# Side-chain edits to a minibinder against a class II aldolase/adducin family protein

An arginine projects from a helix of the target, a class II aldolase/adducin family protein from Actinomycetota. In the starting model, a 63-residue minibinder met it with an aspartate, a glutamate and an isoleucine. All structures and binding outcomes here were computed, and experiments might show otherwise.

Target sequence: MTSRNGAGARARLVAHAQRLVPDDLAVGTSGNLSVRLGDEILITPGGMPYDGMTPADIVRIDERGAPADPRRRPSSELPMHRLAYEVSGAGAVVHTHSSYATAVACALDELPAVHYLLAAVGGTVPVVPYATFGSDELAHHMARGLAGRRAVLLGNHGVLTVGATLEEAYGHAVTVEWCAALYHRASQLGSPRILDDAEIEHVGERFRSLGYLAHQQGER

Starting binder: MSDSKYGKFYYNYGDEKVLVIFNKETDDIKDIIVVNKKQDEELIKKIKKELIKKGIRELYEKQ

The predicted pose of the binder on its target:
Amino acid sequence: MTSRNGAGARARLVAHAQRLVPDDLAVGTSGNLSVRLGDEILITPGGMPYDGMTPADIVRIDERGAPADPRRRPSSELPMHRLAYEVSGAGAVVHTHSSYATAVACALDELPAVHYLLAAVGGTVPVVPYATFGSDELAHHMARGLAGRRAVLLGNHGVLTVGATLEEAYGHAVTVEWCAALYHRASQLGSPRILDDAEIEHVGERFRSLGYLAHQQGER
Amino acid sequence: MSDSKYGKFYYNYGDEKVLVIFNKETDDIKDIIVVNKKQDEELIKKIKKELIKKGIRELYEKQ
């Protein structure tokens, strides 16, 4: 069943998962990543330290949503990952607990479009209501906020981003965290100027016309 | 495999692909999400009315 790309996908998942803590996107074993592989999903395991994680530790989820090997324990956020694919059509999902974006999720109803880079995820990023981690209710809240966007903030919890590829979804998580930190910093200086929907749409069109340059972190 | 109290199915409303989430015990609609689009509350109200008329359980069981 696994295509030639299945082995590569597992390696890329491990590589990105191991970046989470050094990139200040997660603490401890928090955070999880997945990619779609045909009708199946490859997802990081639950509760495993990233240091020492191997491609064999990645959990394959069949088309019915069950681990292909029933002895494997996927991330508890698998319901949220599955629903993200259903409402976004993305190829990858990244979930983080990055501190600045999470602070916004604790205090505000949205991350405003403080910087043009947020156009890459749809502009203003909504904060959806809190629900217990791993619950269907959390997944449902997330899905309403994510639809039509590439990012959503989860009340009192963290961030979920999607992309066509794992690299893109991860890049969106980095961008959201950077913009949240920027918003905090700008708010200390005064009332930040927020880009309007028309300019966000215009920037989004330019990102699409530039293609993979916007995907390659730091390209605008 | 999760044994969720919620059922889910896709529904086509005109050109829109819609994900319907409902309580399997009561057949009450929990949520209606237009796939790949920011949510439009007026559209969702119209979709909800049609779903109720057609019957949630019947639509789910045709999956």
């Amino acid at each position: 069943m696994t295509s030639r790309n299945g082995a590569g996908a597992r390696a890329r998942l491990v590589a990105h998962a191991q970046r989470l803590v050094p990139d200040d996107l997660a603490v401890g074993t928090s955070g999880n990543l997945s990619v779609r592989l045909g009708d199946e999903i490859l997802i990081t395991p639950g509760g495993m330290p990233y240091d020492g994680m191997t491609p064999a530790d990645i959990v394959r989820i069949d088309e019915r949503g069950a681990p292909a090997d029933p002895r494997r324990r996927p991330s508890s956020e698998l319901p949220m990952h599955r629903l993200a694919y259903e409402v976004s059509g993305a190829g990858a999902v990244v979930h983080t607990h990055s501190s600045y974006a999470t602070a916004v999720a604790c205090a505000l109803d949205e991350l405003p479009a403080v910087h043009y880079l947020l156009a890459a995820v749809g502009g203003t990023v909504p904060v959806v209501p809190y629900a217990t981690f791993g619950s269907d209710e959390l997944a449902h809240h997330m899905a309403r906020g994510l639809a039509g966007r590439r990012a959503v903030l989860l009340g009192n919890h963290g961030v979920l981003t999607v992309g066509a590829t794992l690299e893109e979804a991860y890049g969106h998580a980095v961008t959201v965290e950077w913009c949240a930190a920027l918003y905090h910093r700008a708010s200390q200086l005064g009332s930040p100027r927020i880009l309007d929907d028309a300019e966000i749409e215009h920037v989004g069109e330019r990102f699409r016309s530039l293609g993979y340059l916007a995907h390659q972190q730091g390209e605008r | 495999m999760s044994d969720s109290k919620y059922g889910k199915f896709y529904y086509n409303y005109g050109d829109e692909k819609v994900l319907v989430i409902f309580n399997k015990e009561t057949d009450d609609i929990k949520d209606i999400i237009v796939v790949n689009k920011k949510q439009d509350e007026e559209l969702i109200k119209k979709i909800k009315k049609e779903l109720i008329k057609k019957g949630i359980r019947e639509l789910y069981e045709k999956q």

Each variant was made from, and compared with, the working design, meaning the best one so far. Edited positions always belong to the binder.

## Glutamate 41 to lysine

Changing glutamate 41 to lysine was about neutral for computed binding, and the edit was dropped. Glu41, in the first helix, had formed a salt bridge with target Arg144, whereas lysine found no lasting partner. The bridge seemed dispensable, perhaps because binder Asp31 also paired with that arginine.

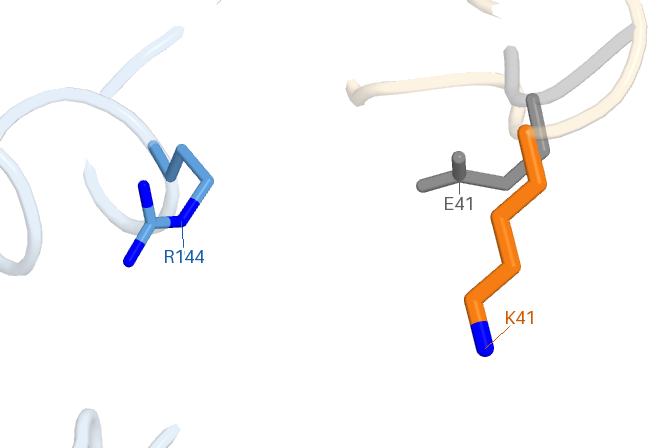
Glutamate 41 to lysine near Arg144, with the old side chain gray, the new one orange and target residues blue. These views use one predicted model apiece and draw its polar contacts as dashes; the description keeps to bonds found in a majority of the models.

## Leucine 19 to tyrosine

Relative to the working design, leucine 19 to tyrosine weakened the predicted association and was discarded. On the second strand, leucine had grazed target Leu83, Glu86 and Val87. Tyrosine pressed against the first two, but the salt bridges from binder Lys8 to target Glu86 and binder Lys30 to target Glu137 disappeared. The longer side chain may have disturbed the sheet's seating.

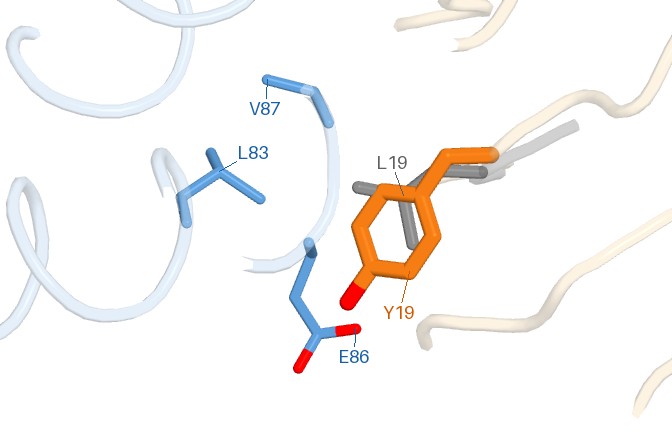
Leucine 19 to tyrosine, with target Leu83, Glu86 and Val87.

## Lysine 38 to proline

With lysine 38 to proline, modelled binding got worse, so lysine stayed. This loop residue had hydrogen-bonded to the backbone of target Gly122 and lain along Gly148 and Arg149, despite the arginine's like charge. Proline only brushed Ala147 and Gly148, and binder Asn36 lost its packing with target Ser88. A short, rigid ring with no hydrogen-bond donor probably could not replace lysine.

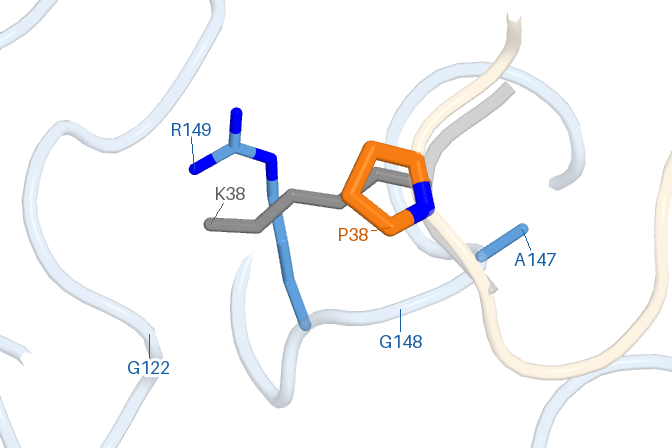
Lysine 38 to proline, with target Gly122, Ala147, Gly148 and Arg149.

## Asparagine 36 to glutamine

When asparagine 36 to glutamine was made, predicted recognition continued essentially unaltered, and the working design stood. Both loop residues rested against target Ser88 and formed a backbone-to-backbone hydrogen bond with Val87, which need not depend on side-chain length.

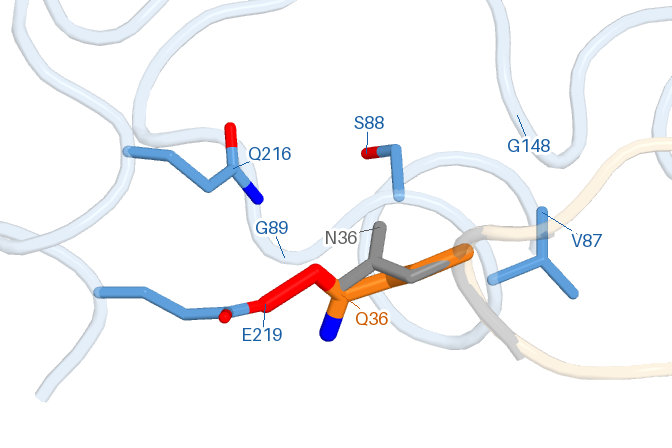
Asparagine 36 to glutamine, with target Val87, Ser88 and Gly89.

## Aspartate 31 to isoleucine and isoleucine 33 to methionine

In the variant combining aspartate 31 to isoleucine with isoleucine 33 to methionine, predicted recognition was far poorer, and neither edit was kept. On the third strand, Asp31 had paired with target Arg144, while Ile33 had nestled against Val87, Ala143 and Arg144. The variant could not be placed reliably on the target, leaving its contacts and each edit's share unknown.

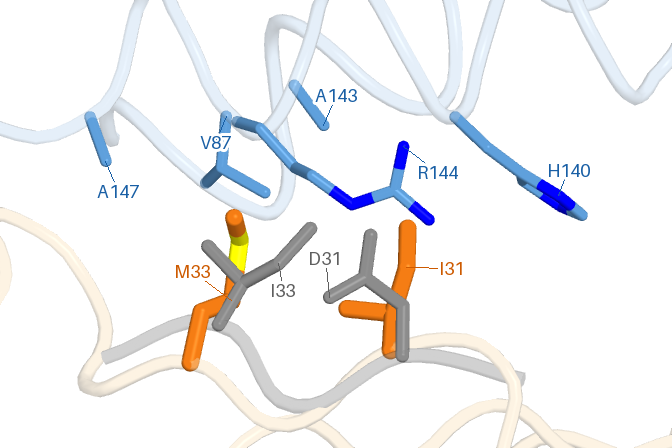
Aspartate 31 to isoleucine and isoleucine 33 to methionine, with target Val87, Ala143 and Arg144.

## Aspartate 31 to tyrosine and lysine 37 to threonine

Together, aspartate 31 to tyrosine and lysine 37 to threonine were roughly flat for computed binding and were not adopted. Tyr31 gave up the salt bridge but lay against target His140, His141 and Arg144, hydrogen-bonding to His141. Thr37, like the lysine, skimmed target Ala147 and Gly148. Binder Tyr6 lost its packing with target Asp136, and binder Tyr10 its hydrogen bond to target Glu86, so gains and losses may have cancelled.

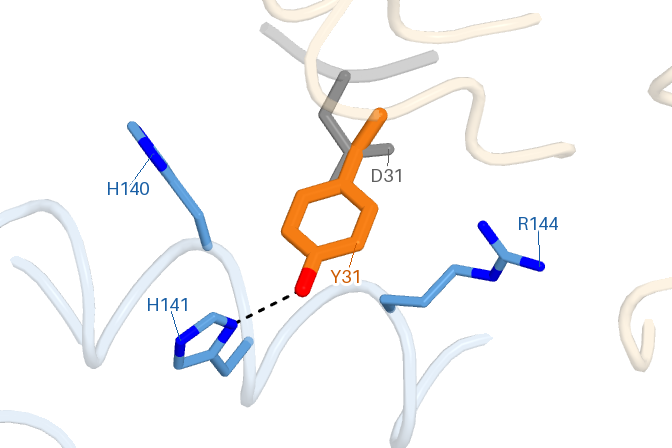
Aspartate 31 to tyrosine, with target His140, His141 and Arg144.

## Lysine 8 to methionine and glutamine 39 to lysine

Lysine 8 to methionine with glutamine 39 to lysine greatly weakened the predicted association, and both were discarded. Lys8, on the first strand, had bridged to target Glu86 while near Arg82; Gln39 had lightly touched target Arg144 and Ala147. No dependable binding arrangement emerged. Losing the bridge or adding positive charge near Arg144 could have contributed, but the edits were not separated.

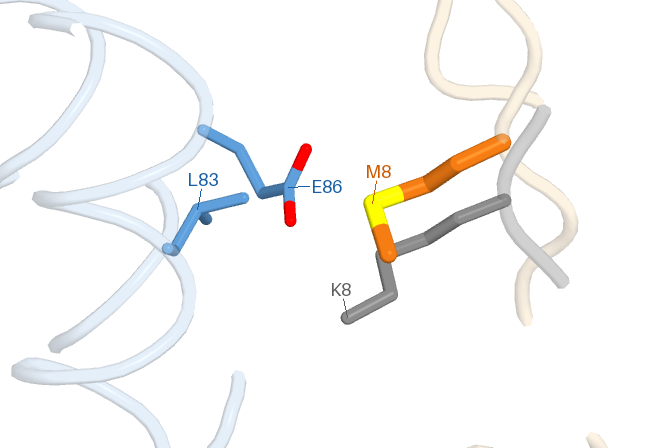
Lysine 8 to methionine, with target Leu83 and Glu86.

## Isoleucine 33 to valine and lysine 37 to glutamate

For isoleucine 33 to valine with lysine 37 to glutamate, modelled binding got worse, and the pair was dropped. Val33 still met target Val87, Ala143 and Arg144, and Glu37 remained at the fringe of Ala147 and Gly148. These unchanged contacts did not explain the decline, which could have come from either edit.

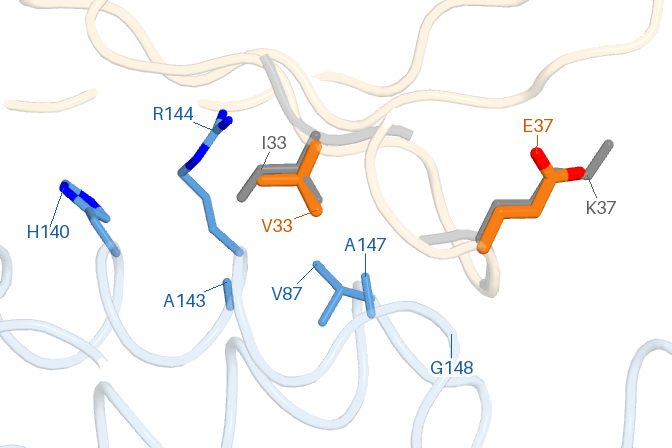
Isoleucine 33 to valine and lysine 37 to glutamate, with target Val87, Ala143, Arg144, Ala147 and Gly148.

## Isoleucine 32 to serine

After isoleucine 32 to serine, predicted recognition was much as before, and isoleucine remained. This third-strand residue had only glanced off target Arg144, and serine made no persistent contact, so little was apparently at stake.

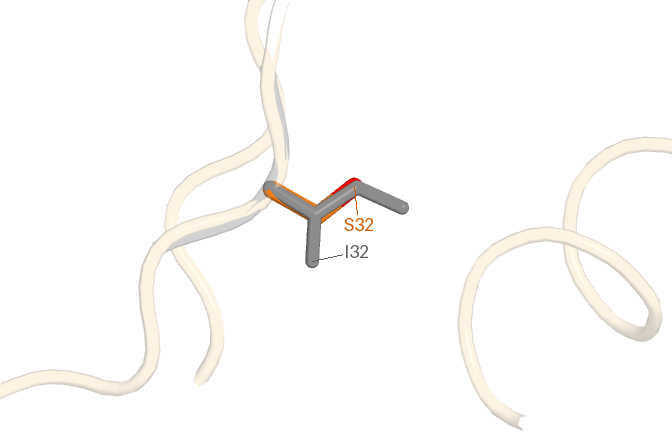
Isoleucine 32 to serine, with no target residue close enough to be drawn.

## Lysine 30 to glutamate and asparagine 36 to glutamine

In the variant with lysine 30 to glutamate and asparagine 36 to glutamine, predicted recognition improved, and both edits entered the working design. Position 30, on the third strand, exchanged a salt bridge with target Glu137 for a faint contact with His140. Gln36 kept the asparagine's contacts. Binder Tyr6 gained packing with target Glu137, while binder Tyr10 lost its hydrogen bond to the target's Glu86 backbone. Because Gln36 alone had been neutral, Glu30 was the likelier cause, possibly by freeing Glu137 for Tyr6, although it was never tried alone.

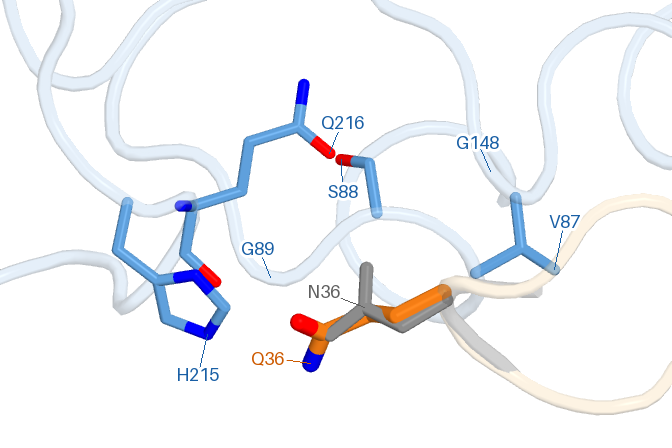
Asparagine 36 to glutamine, with target Val87, Ser88, Gly89 and Gly148.

## Lysine 8 to tyrosine

Lysine 8 to tyrosine was positive for computed binding and was carried forward. The salt bridge to target Glu86 went, as did the like-charge encounter with Arg82. Tyrosine instead lay against target Leu83 and His140 and hydrogen-bonded to the histidine. Binder Tyr10 also settled against target Glu86 and regained its bond to that backbone. A ring tipped with a hydroxyl apparently suited this partly nonpolar patch better than a charge.

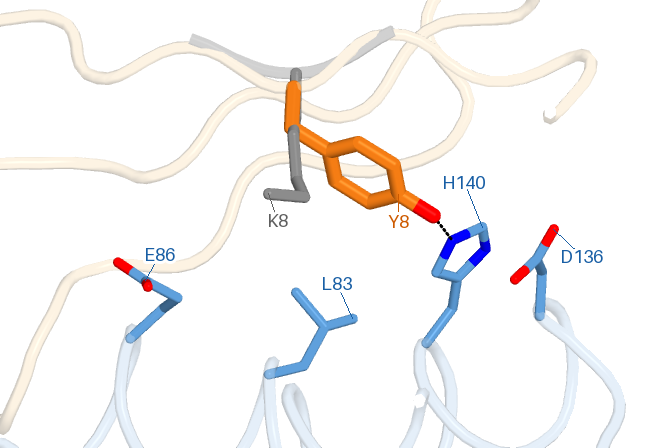
Lysine 8 to tyrosine, with target Leu83, Glu86, Asp136 and His140.

## Isoleucine 44 to arginine

Relative to the working design, isoleucine 44 to arginine strengthened the predicted association and was retained. From the first helix, isoleucine had scarcely reached target Arg144; arginine lay against it despite their shared charge. Arginines can stack their flat guanidinium groups, and binder Asp31 and Glu41 may have offset the repulsion.

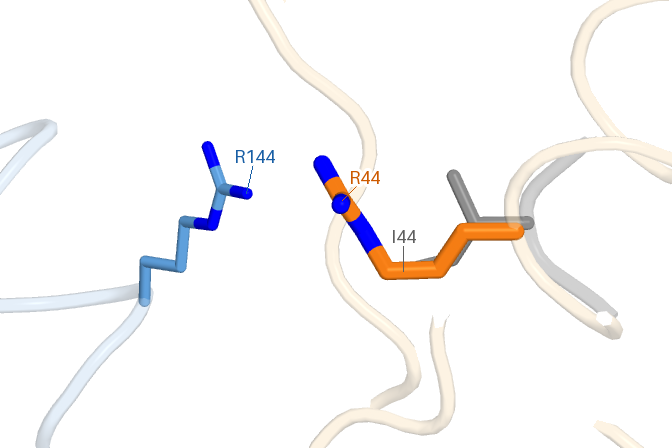
Isoleucine 44 to arginine, with target Arg144.

## Tyrosine 8 to valine

With tyrosine 8 to valine, modelled binding got worse, so tyrosine stayed. Valine made only slight contact with target Leu83 and lost both the packing and the hydrogen bond with His140. The position seemed to need reach and a polar tip as well as nonpolar surface.

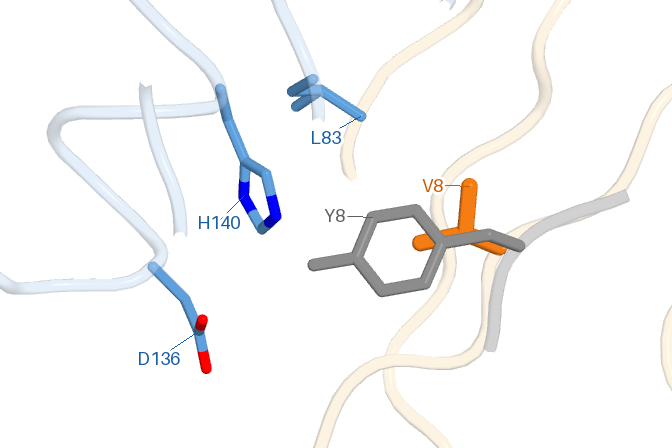
Tyrosine 8 to valine, with target Leu83, Asp136 and His140.

## Tyrosine 6 to lysine and lysine 37 to arginine

When tyrosine 6 to lysine and lysine 37 to arginine were made, predicted recognition deteriorated sharply, and both were rejected. On the first strand, Tyr6 had covered target Asp136, Glu137 and His140, hydrogen-bonding to Glu137. Lys6 kept the two acids and gained a salt bridge with Glu137, but left His140. Binder Tyr8 also lost that histidine, which binder Asp31 now engaged, and binder Glu30 came near the like-charged target Glu137. Arg37 stayed peripheral. The loss of aromatic contact with His140 was a plausible cause, though neither edit was isolated.

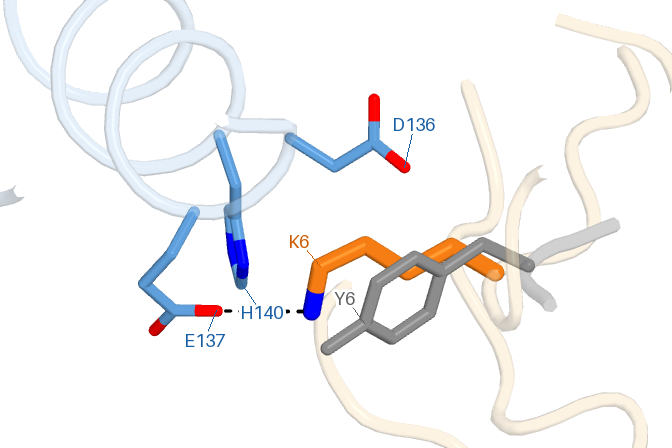
Tyrosine 6 to lysine, with target Asp136, Glu137 and His140.

## Isoleucine 56 to proline

In the isoleucine 56 to proline variant, predicted recognition about equalled that of the working design, which stood. Neither residue, in the second helix, made lasting contact with the target. Binder Tyr6 lost its packing with target Glu137 at no evident cost.

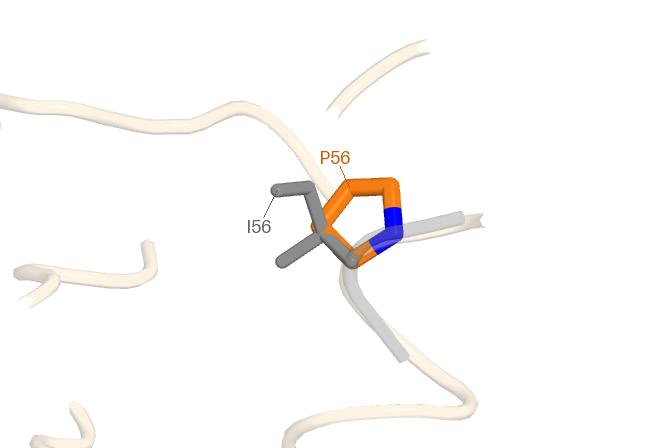
Isoleucine 56 to proline, with no target residue close enough to be drawn.

## Leucine 19 to methionine

Leucine 19 to methionine was negative for computed binding and was dropped. Methionine sat more closely against target Leu83 and Val87 than leucine had, so the contacts alone did not explain the loss. As with tyrosine here, a longer side chain may have fitted less comfortably.

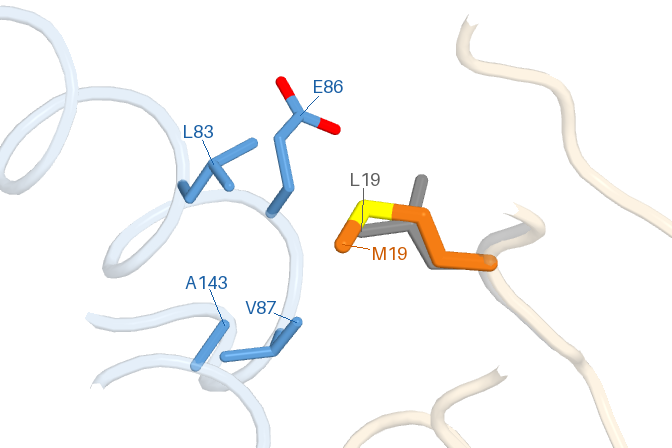
Leucine 19 to methionine, with target Leu83, Glu86, Val87 and Ala143.

## Valine 35 to tyrosine

Relative to the working design, valine 35 to tyrosine weakened the predicted association and was not kept. This loop valine had rested on target Val87. Tyrosine extended to Glu86 and Gly89 as well, and binder Gln36 gained a hydrogen bond to the target's Ser88 backbone. The added contacts left the decline unexplained, though the bulky ring may have strained the loop.

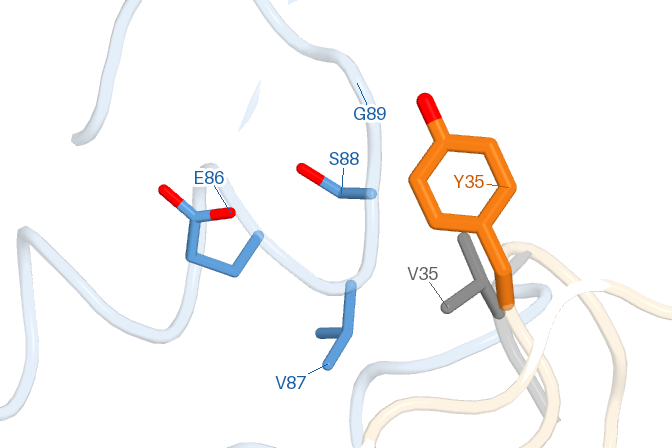
Valine 35 to tyrosine, with target Glu86, Val87, Ser88 and Gly89.

## The final design

The best design combined lysine 8 to tyrosine, lysine 30 to glutamate, asparagine 36 to glutamine and isoleucine 44 to arginine. Its predicted binding was far better than at the start, and its interface was modelled with confidence.

Final binder: MSDSKYGYFYYNYGDEKVLVIFNKETDDIEDIIVVQKKQDEELRKKIKKELIKKGIRELYEKQ

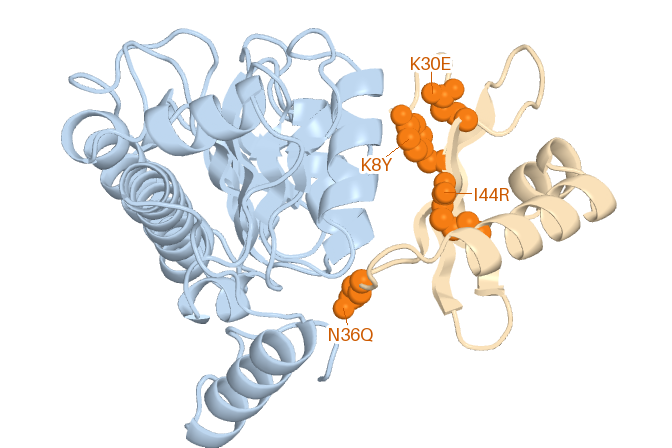
The final complex, with the target pale blue, the binder pale orange and side chains that differ from the start as orange spheres.

## What the predictions favored

The predictions favored tyrosines along the binder's first strand: Tyr6 and Tyr8 around target His140, and Tyr10 at target Glu86. Target Arg144 was best met by a mixed cluster of binder Asp31, Ile33, Gln39, Glu41 and Arg44. Compact aliphatic side chains, binder Ile33 and Val35, covered target Val87, whose backbone bonded to that of binder residue 36. A long hydrogen-bond donor, binder Lys38, reached target Gly122. Glutamate was preferred to lysine at binder position 30, at least alongside Gln36.

The predictions disfavored longer side chains at binder positions 19 and 35, valine at 8 and proline at 38. Paired edits that replaced Tyr6 or Ile33 also fared poorly. Salt bridges and extra contact were unreliable guides: some bridges were lost without predicted cost, and several variants that touched more of the target were predicted to bind less well.